A minibinder against a sunflower phytocyanin domain

The site on this phytocyanin domain, a cupredoxin from Helianthus annuus, posed a mixed chemical problem. It was built largely of β-strands that offered backbone hydrogen bonds, with methionines, leucines and tyrosines to be covered and several lysines and arginines to be accommodated. All structures and binding outcomes described here were computed, and none was measured.

Target sequence: MANKNLGILILIATLVAQATWARAKEYIVGDDKGWAPGVDYDAWIKDKEIFQGDKLVFRFERETRKLYYTTHEKCNACCPNDPLMEMYPCGNNCLTVMKIGKRCVMSTREDCLNGMKLLFEVKPAPVLQECGETII

Starting binder, 85 residues: MRVEKVIAPENETIEQTAERLEREAQERAARGEAPDYQEFFIYDPKTGKYYKAAVVGDELILVNPFENKEDFDRYFEEQKRKAAQ

Co-folded model of the target and the binder:
């Protein structure tokens, strides 16, 4: 094969891309129902494991809902006050989960009372070994 | 609240930029030089994307909610006004 070095380089780049993609997952919250009142997000999240670096995508009509990143405690109380962050509601919000632990995204108090809250737990990313060091 | 605009370095992924900003923000807060809650509006020239990162205590939140520069700039100015109150 006259392009043996090129073939090896393409294979290496493909393997790196595959490993990176297989590690981080992107979830459309609520799937085709998106971010809306009346969706059972507890059922939606039940079969999913969320790891550091994964992405949660919230789809809704621009500026018609709220996105408060907050604690499980505040979400269970449907209390929108003093969130960890209020996200600008662009209608296609891609949240990268960076920290392990229990987190929540909710809309307004009224929407939350109608089920518009996503309680989730972020697990540590799997660790890849390299020469004498652990990497994430 | 402290709010800052940042350009992500070419040699960092956006996740690496966010983690470095977190460490720097925590150091400033520990020295009493900034409040606990700090926001970063990040442009990543490698991808052309606009991000917001927020740091409070041990929390780091990274989100890509901006479709274009106009939204990014408008919301940066809004957060700056809130920080001035």
């Amino acid at each position: 094969m006259a392009n043996k070095n090129l073939g090896i380089l393409i294979l290496i780049a493909t393997l790196v891309a595959q490993a990176t993609w297989a590690r981080a997952k992107e979830y459309i919250v609520g799937d085709d129902k998106g971010w809306a009142p009346g969706v059972d997000y507890d059922a939606w999240i039940k079969d999913k494991e969320i790891f550091q670096g994964d992405k949660l995508v919230f789809r809704f009509e621009r500026e018609t809902r709220k996105l408060y990143y907050t604690t499980h405690e505040k979400c269970n109380a449907c209390c929108p006050n003093d969130p960890l962050m209020e996200m600008y509601p662009c209608g296609n919000n891609c949240l990268t989960v960076m920290k392990i632990g229990k987190r929540c995204v909710m809309s307004t108090r009224e929407d939350c009372l109608n089920g518009m809250k996503l309680l989730f737990e972020v697990k540590p990313a799997p660790v890849l070994q390299e020469c004498g060091e652990t990497i994430i | 609240m402290r709010v800052e605009k940042v350009i992500a370095p070419e040699n960092e992924t956006i996740e690496q930029t966010a983690e470095r900003l977190e460490r720097e923000a925590q150091e400033r807060a520990a020295r009493g030089e900034a409040p606990d809650y700090q926001e970063f509006f990040i442009y990543d020239p490698k991808t052309g994307k606009y991000y917001k990162a927020a740091v409070v205590g041990d929390e780091l939140i990274l989100v890509n909610p901006f479709e274009n520069k106009e939204d990014f700039d408008r919301y940066f100015e809004e957060q700056k006004r809130k920080a001035a109150q």

In the starting model, the binder's fourth strand ran along the target, with L62 and N64 making backbone hydrogen bonds to target T96 and C94. Binder I61 and V63 lay against target M85, while L60 and L62 covered M98. From the binder's first helix, E15 and E22 formed salt bridges with target K55 and K99. A script chose the mutations, applying each set to the running best.

1. The I61->D, E67->N form was predicted to perform far worse against the target than the running best, at this point the starting design. D61 still lay against target Y69 and M85, but it put a carboxylate where isoleucine had offered a nonpolar surface, probably at a cost in desolvation. N67 gave up the salt bridge to target R62 and only grazed R62 and C90. New contacts from binder D58 to target K99 and from V63 to L95 did not compensate. Either mutation could have caused the loss.

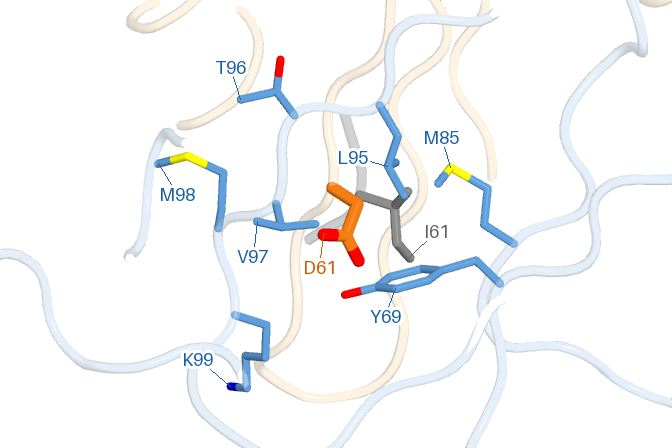
Binder I61->D near target Y69, M85 and L95 to K99, with the old side chain gray, the new one orange and target residues blue. In every panel, a dashed line is a polar contact in that particular model; the discussion ignores those that don't recur across predictions.

2. According to the prediction, D58->E with R74->Y made the binder about equally good at holding the target. Either acid at loop position 58 only brushed target K99. Y74, in the second helix, removed a positive charge from the vicinity of target R62 but found no steady contact. Relieving that apparent repulsion brought no net gain in this pair, and the starting design stayed in place.

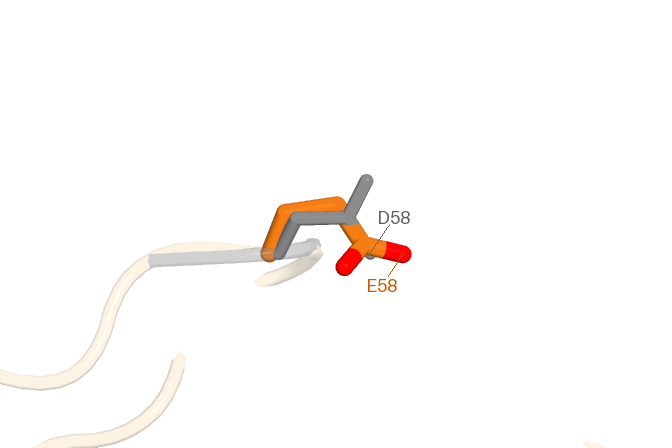
Binder D58->E, with no target residue close enough to be drawn.

3. From what the model said, F41->H with D58->N likely enhanced binding. Position 41, in the second strand, had no steady target contact before or after, and N58 skimmed target K99 much as the aspartate had. Elsewhere, binder V63 gained packing against target L95, and P65 against C90. The mutations may have subtly reseated the fourth strand, but their own contacts did not explain the gain. Both were carried forward in the new running best.

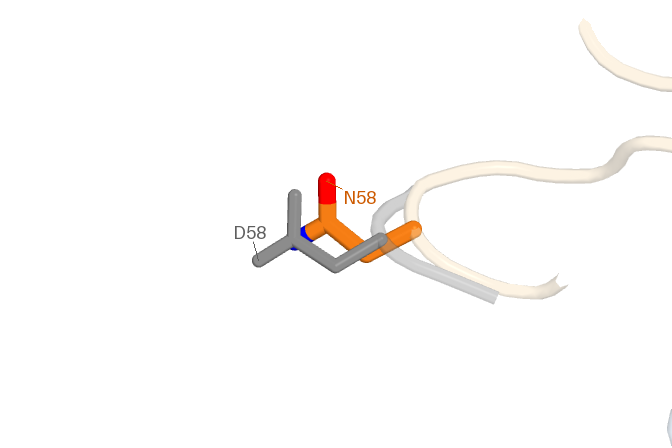
Binder D58->N, with no target residue near enough to show.

4. In the L62->R, F66->L variant, predicted recognition of the target was far poorer than in the running best. The arginine kept the backbone hydrogen bond to target T96 but lost leucine's packing on T96 and M98. The binder shifted, and its first helix lost the salt bridges to target K55 and K99 along with E19's contact with M98. L66 rested more firmly on target Y88 than phenylalanine had, so the likelier culprit was the long, charged side chain at 62, although it was not tested alone.

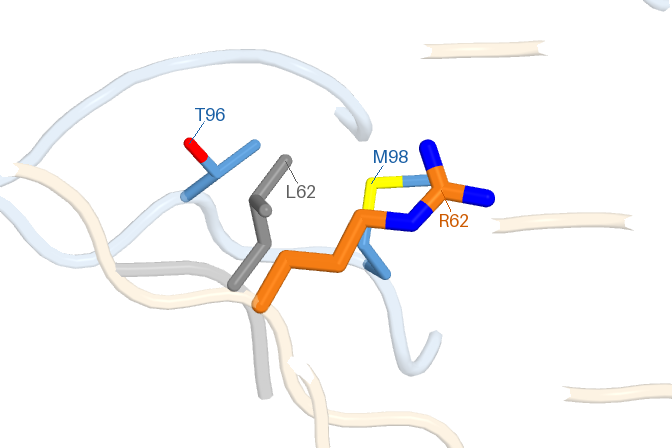
Binder L62->R beside target T96 and M98.

5. At a first pass, Q26->N with A54->V seemed neutral for predicted binding. Position 26, in the first helix, made no steady target contact in either form. In the third strand, valine leaned on target M85 just as alanine had. Binder K52 and I61 picked up contacts with target M85 and L84, while P65 lost C90. There was evidently room for a slightly larger side chain at 54, but neither mutation was kept.

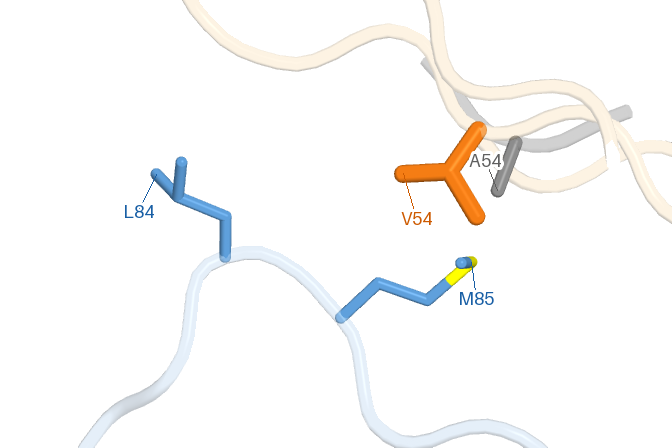
Binder A54->V next to target L84 and M85.

6. V55->P amounted to a large predicted setback. The valine, in the binder's third strand, had hardly reached target M85, yet with proline the model could no longer place the binder with confidence. Proline lacks an amide hydrogen and restricts the backbone, so it probably disturbed the sheet supporting the binding strand. A residue with little direct contact could still matter greatly.

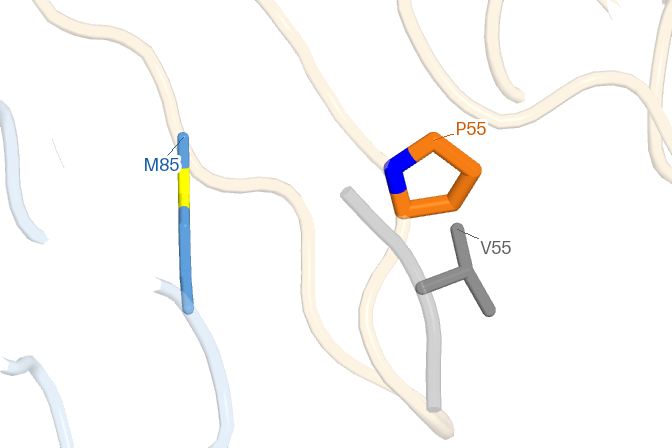
Binder V55->P near target M85.

7. Against the target, the E22->A, L62->Y form was computed to do far worse than the running best. Alanine removed the salt bridge to target K99. Tyrosine kept both the backbone bond and the packing at target T96 but lost M98. As with arginine at 62, the binder shifted, E15 left target K55 and E19 left M98. The resemblance suggested that leucine's size and shape suited this spot, though the missing E22 charge may also have contributed.

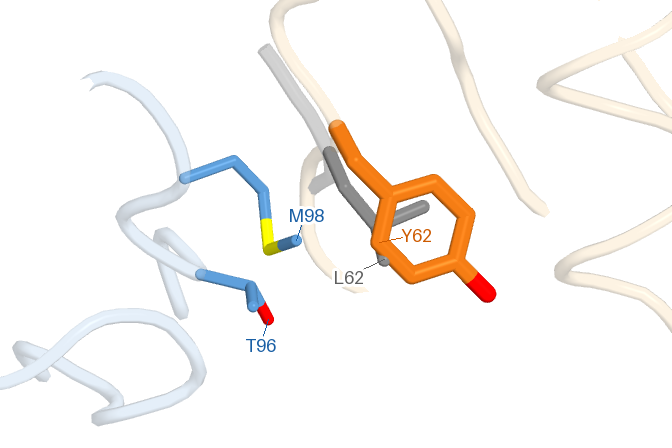
Binder L62->Y beside target T96 and M98.

8. The prediction was that E15->L with V63->A made the binder worse at holding the target. L15 could not pair with target K55 and retained only a glancing contact with M98. A63 still touched target M87 but fell short of L95. Binder E19 and E22 also lost their partners, M98 and K99, and new contacts from E59 to target Y69 did not make up the difference. Both a loosened helix and thinner strand packing were plausible causes.

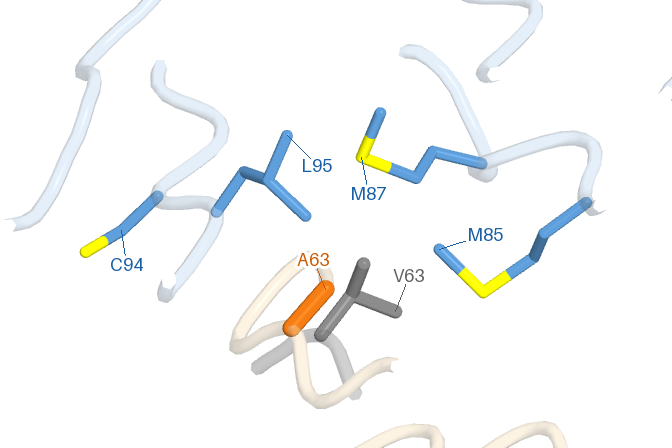
Binder V63->A among target M85, M87, C94 and L95.

9. By the model's account, E22->L with Y37->I likely diminished binding severely. No reliable binding arrangement emerged, so new contacts could not be read. Leucine could not have replaced the glutamate's salt bridge to target K99. Y37, in a loop, had only grazed target M85, but it may have supported the binder's own fold, and the two effects could not be separated.

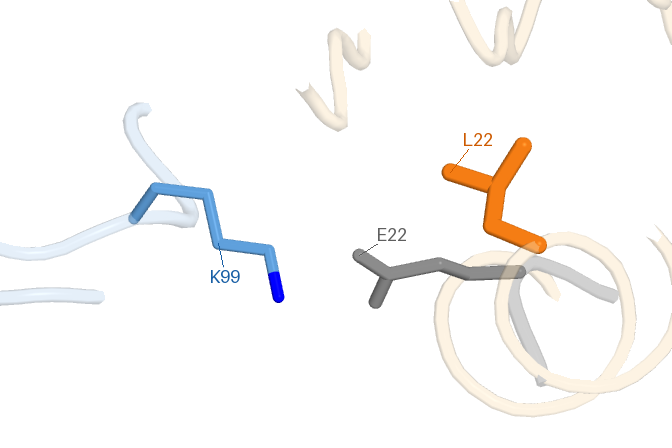
Binder E22->L near target K99, with the variant laid onto the earlier design's pose.

10. In the E15->Y variant, modelled recognition of the target was poorer than in the running best. Tyrosine preserved the packing on target M98 but lost the salt bridge to K55. This mutation came alone, and it agreed with the earlier leucine result: the position appeared to need its negative charge, with nonpolar contact an inadequate substitute.

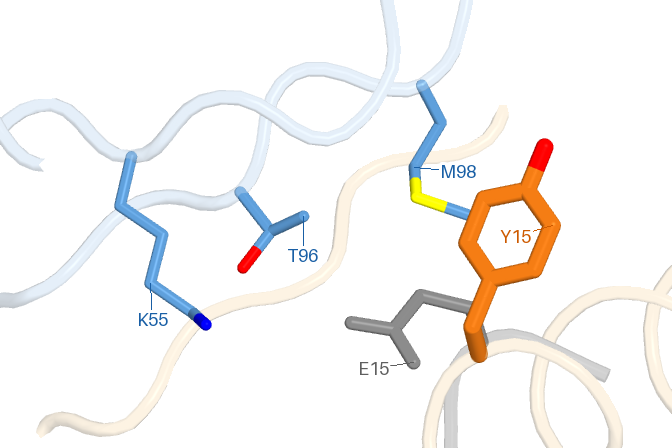
Binder E15->Y near target K55, T96 and M98.

11. On a quick reading, K52->S with L62->P seemed to hurt predicted binding badly, leaving no dependable placement of the binder. K52, in the third strand, had made only marginal contact with target E86. L62 had both covered target M98 and hydrogen-bonded to T96 through its backbone. Proline cannot donate a backbone hydrogen bond and fits poorly in a paired strand, which made it the stronger suspect.

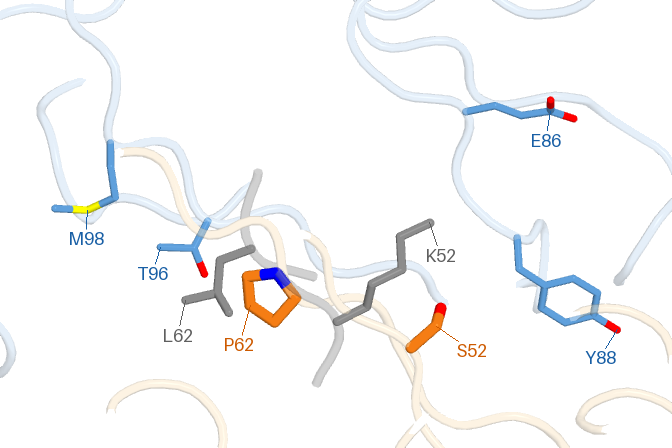
Binder L62->P and K52->S with target E86, Y88, T96 and M98.

12. K52->S with P65->I came out as a large predicted improvement. S52 merely brushed target M85. Where P65 had touched only target C90, isoleucine packed against Y88, C90 and N93. Binder V63 also gained target N93 and C94, and V56 gained L84. A β-branched residue in place of proline plausibly let the fourth strand settle more closely, although serine's share was not isolated. The result also pointed to L62->P as the trouble in the previous candidate. Both mutations joined the running best.

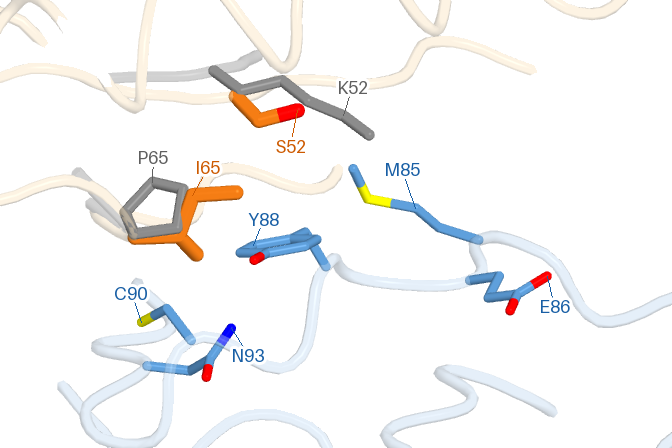
Binder P65->I and K52->S with target M85, E86, Y88, C90 and N93.

13. The A53->L, N64->K form performed far worse against the target in the prediction, with no credible docked position. A53 had scarcely touched target M85, and a leucine there may have crowded the binder's third strand. N64 had made the backbone bond to target C94. Lysine could in principle make that bond too, so any harm from it presumably came from its length or charge.

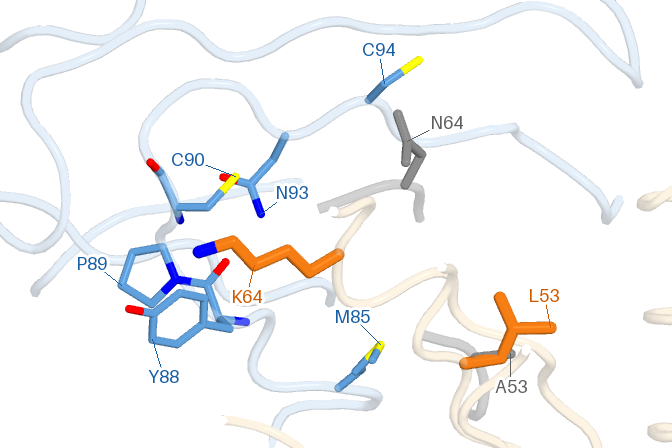
Binder N64->K and A53->L near target M85, Y88, C90, N93 and C94, with the variant laid onto the earlier design's pose.

14. According to the model, A29->V made the binder better at holding the target. This first-helix position had no steady target contact as either residue, so the contacts offered no explanation. Better packing within the binder was one possibility. The mutation was carried forward.

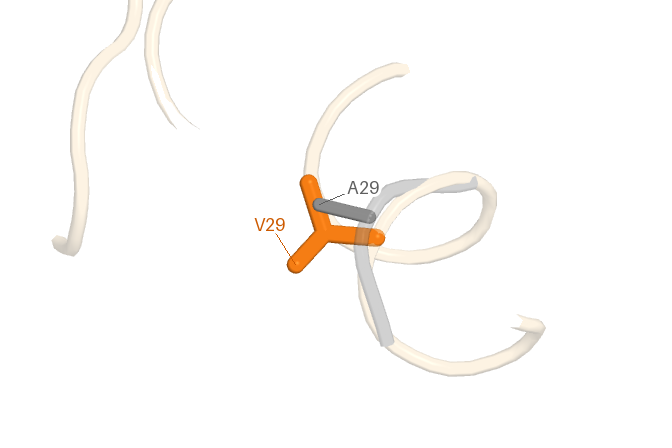
Binder A29->V, with no target residue within drawing range.

15. The model indicated that E22->Q with Y75->D likely weakened binding greatly, and it found no convincing complex. Glutamine kept glutamate's shape without the charge that had paired with target K99. Aspartate removed the aromatic ring with which the second helix had packed on target Y88. Every replacement of E22 had fared badly, but always alongside another mutation, so its importance remained an inference.

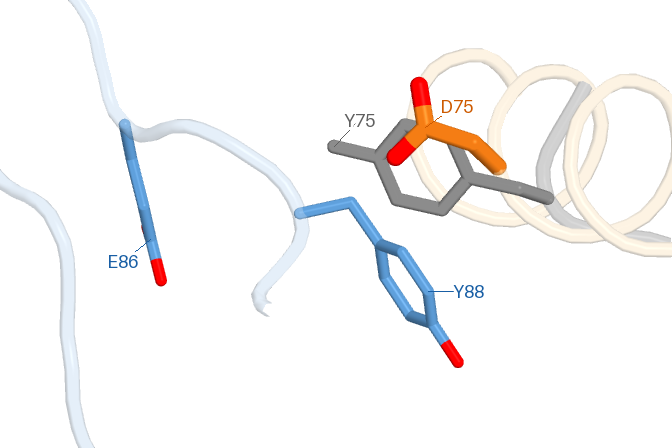
Binder Y75->D near target E86 and Y88.

16. In the N58->Y, V63->L variant, computed recognition of the target was far poorer than in the running best. Y58 stayed at the fringe of target K99. L63 kept target M87 and L95 but lost N93 and C94. Although binder I65 gained packing on target Y88, F66 lost it, V56 left target L84, and D71 lost its salt bridge to target R62. Together with the alanine result, this suggested that valine's compact, branched shape fitted best, though neither replacement was tested alone.

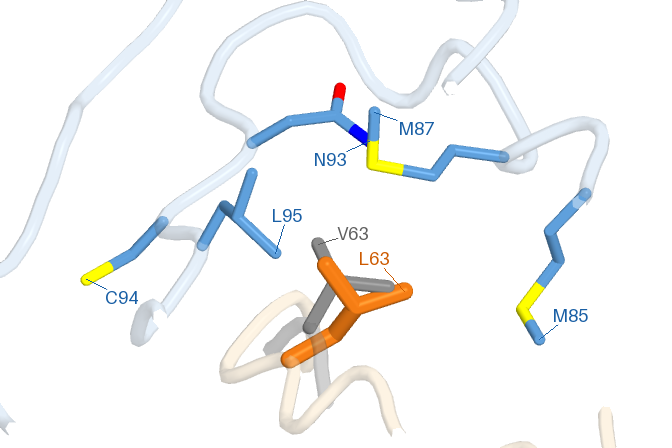
Binder V63->L among target M85, M87, N93, C94 and L95.

The best design overall was candidate 14, which carried A29->V, F41->H, K52->S, D58->N and P65->I. It was predicted to bind far better than the start, with a confidently modelled interface. I65's packing was no longer a steady feature of that model, in which binder F66 and Y75 covered target Y88.

Final sequence: MRVEKVIAPENETIEQTAERLEREAQERVARGEAPDYQEFHIYDPKTGKYYSAAVVGNELILVNIFENKEDFDRYFEEQKRKAAQ

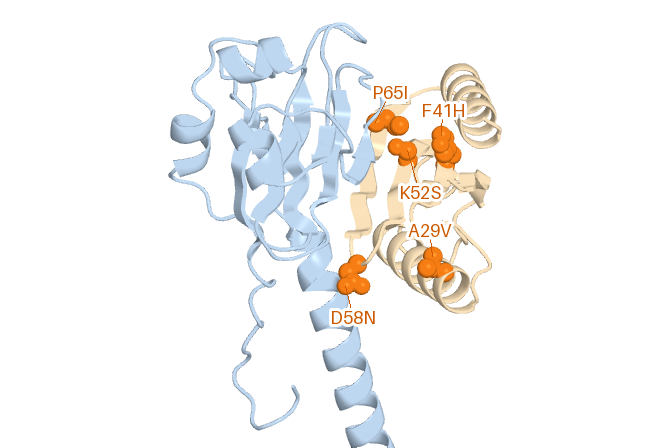
The final complex, with the target pale blue, the binder pale orange and the side chains that differ from the start as orange spheres.

The predictions favored a binder whose fourth strand paired with target T96 and C94 through the backbone of positions 62 and 64. Along that strand they favored nonpolar side chains of the right size: I61 on target Y69 and M85, L62 on T96 and M98, V63 on M87 and N93 to L95, and isoleucine over proline at 65. Aromatics covered target Y88, and acids met the surrounding positive charges, with binder E15 at K55, E22 at K99, E59 at R103 and D71 at R62. Of these salt bridges, only E15's was tested in isolation. The predictions argued against proline at 55 or 62, a charge at 61, bulkier residues at 62, resizing V63, and removing the acids at 15 and 22, though most of these lessons came from paired mutations.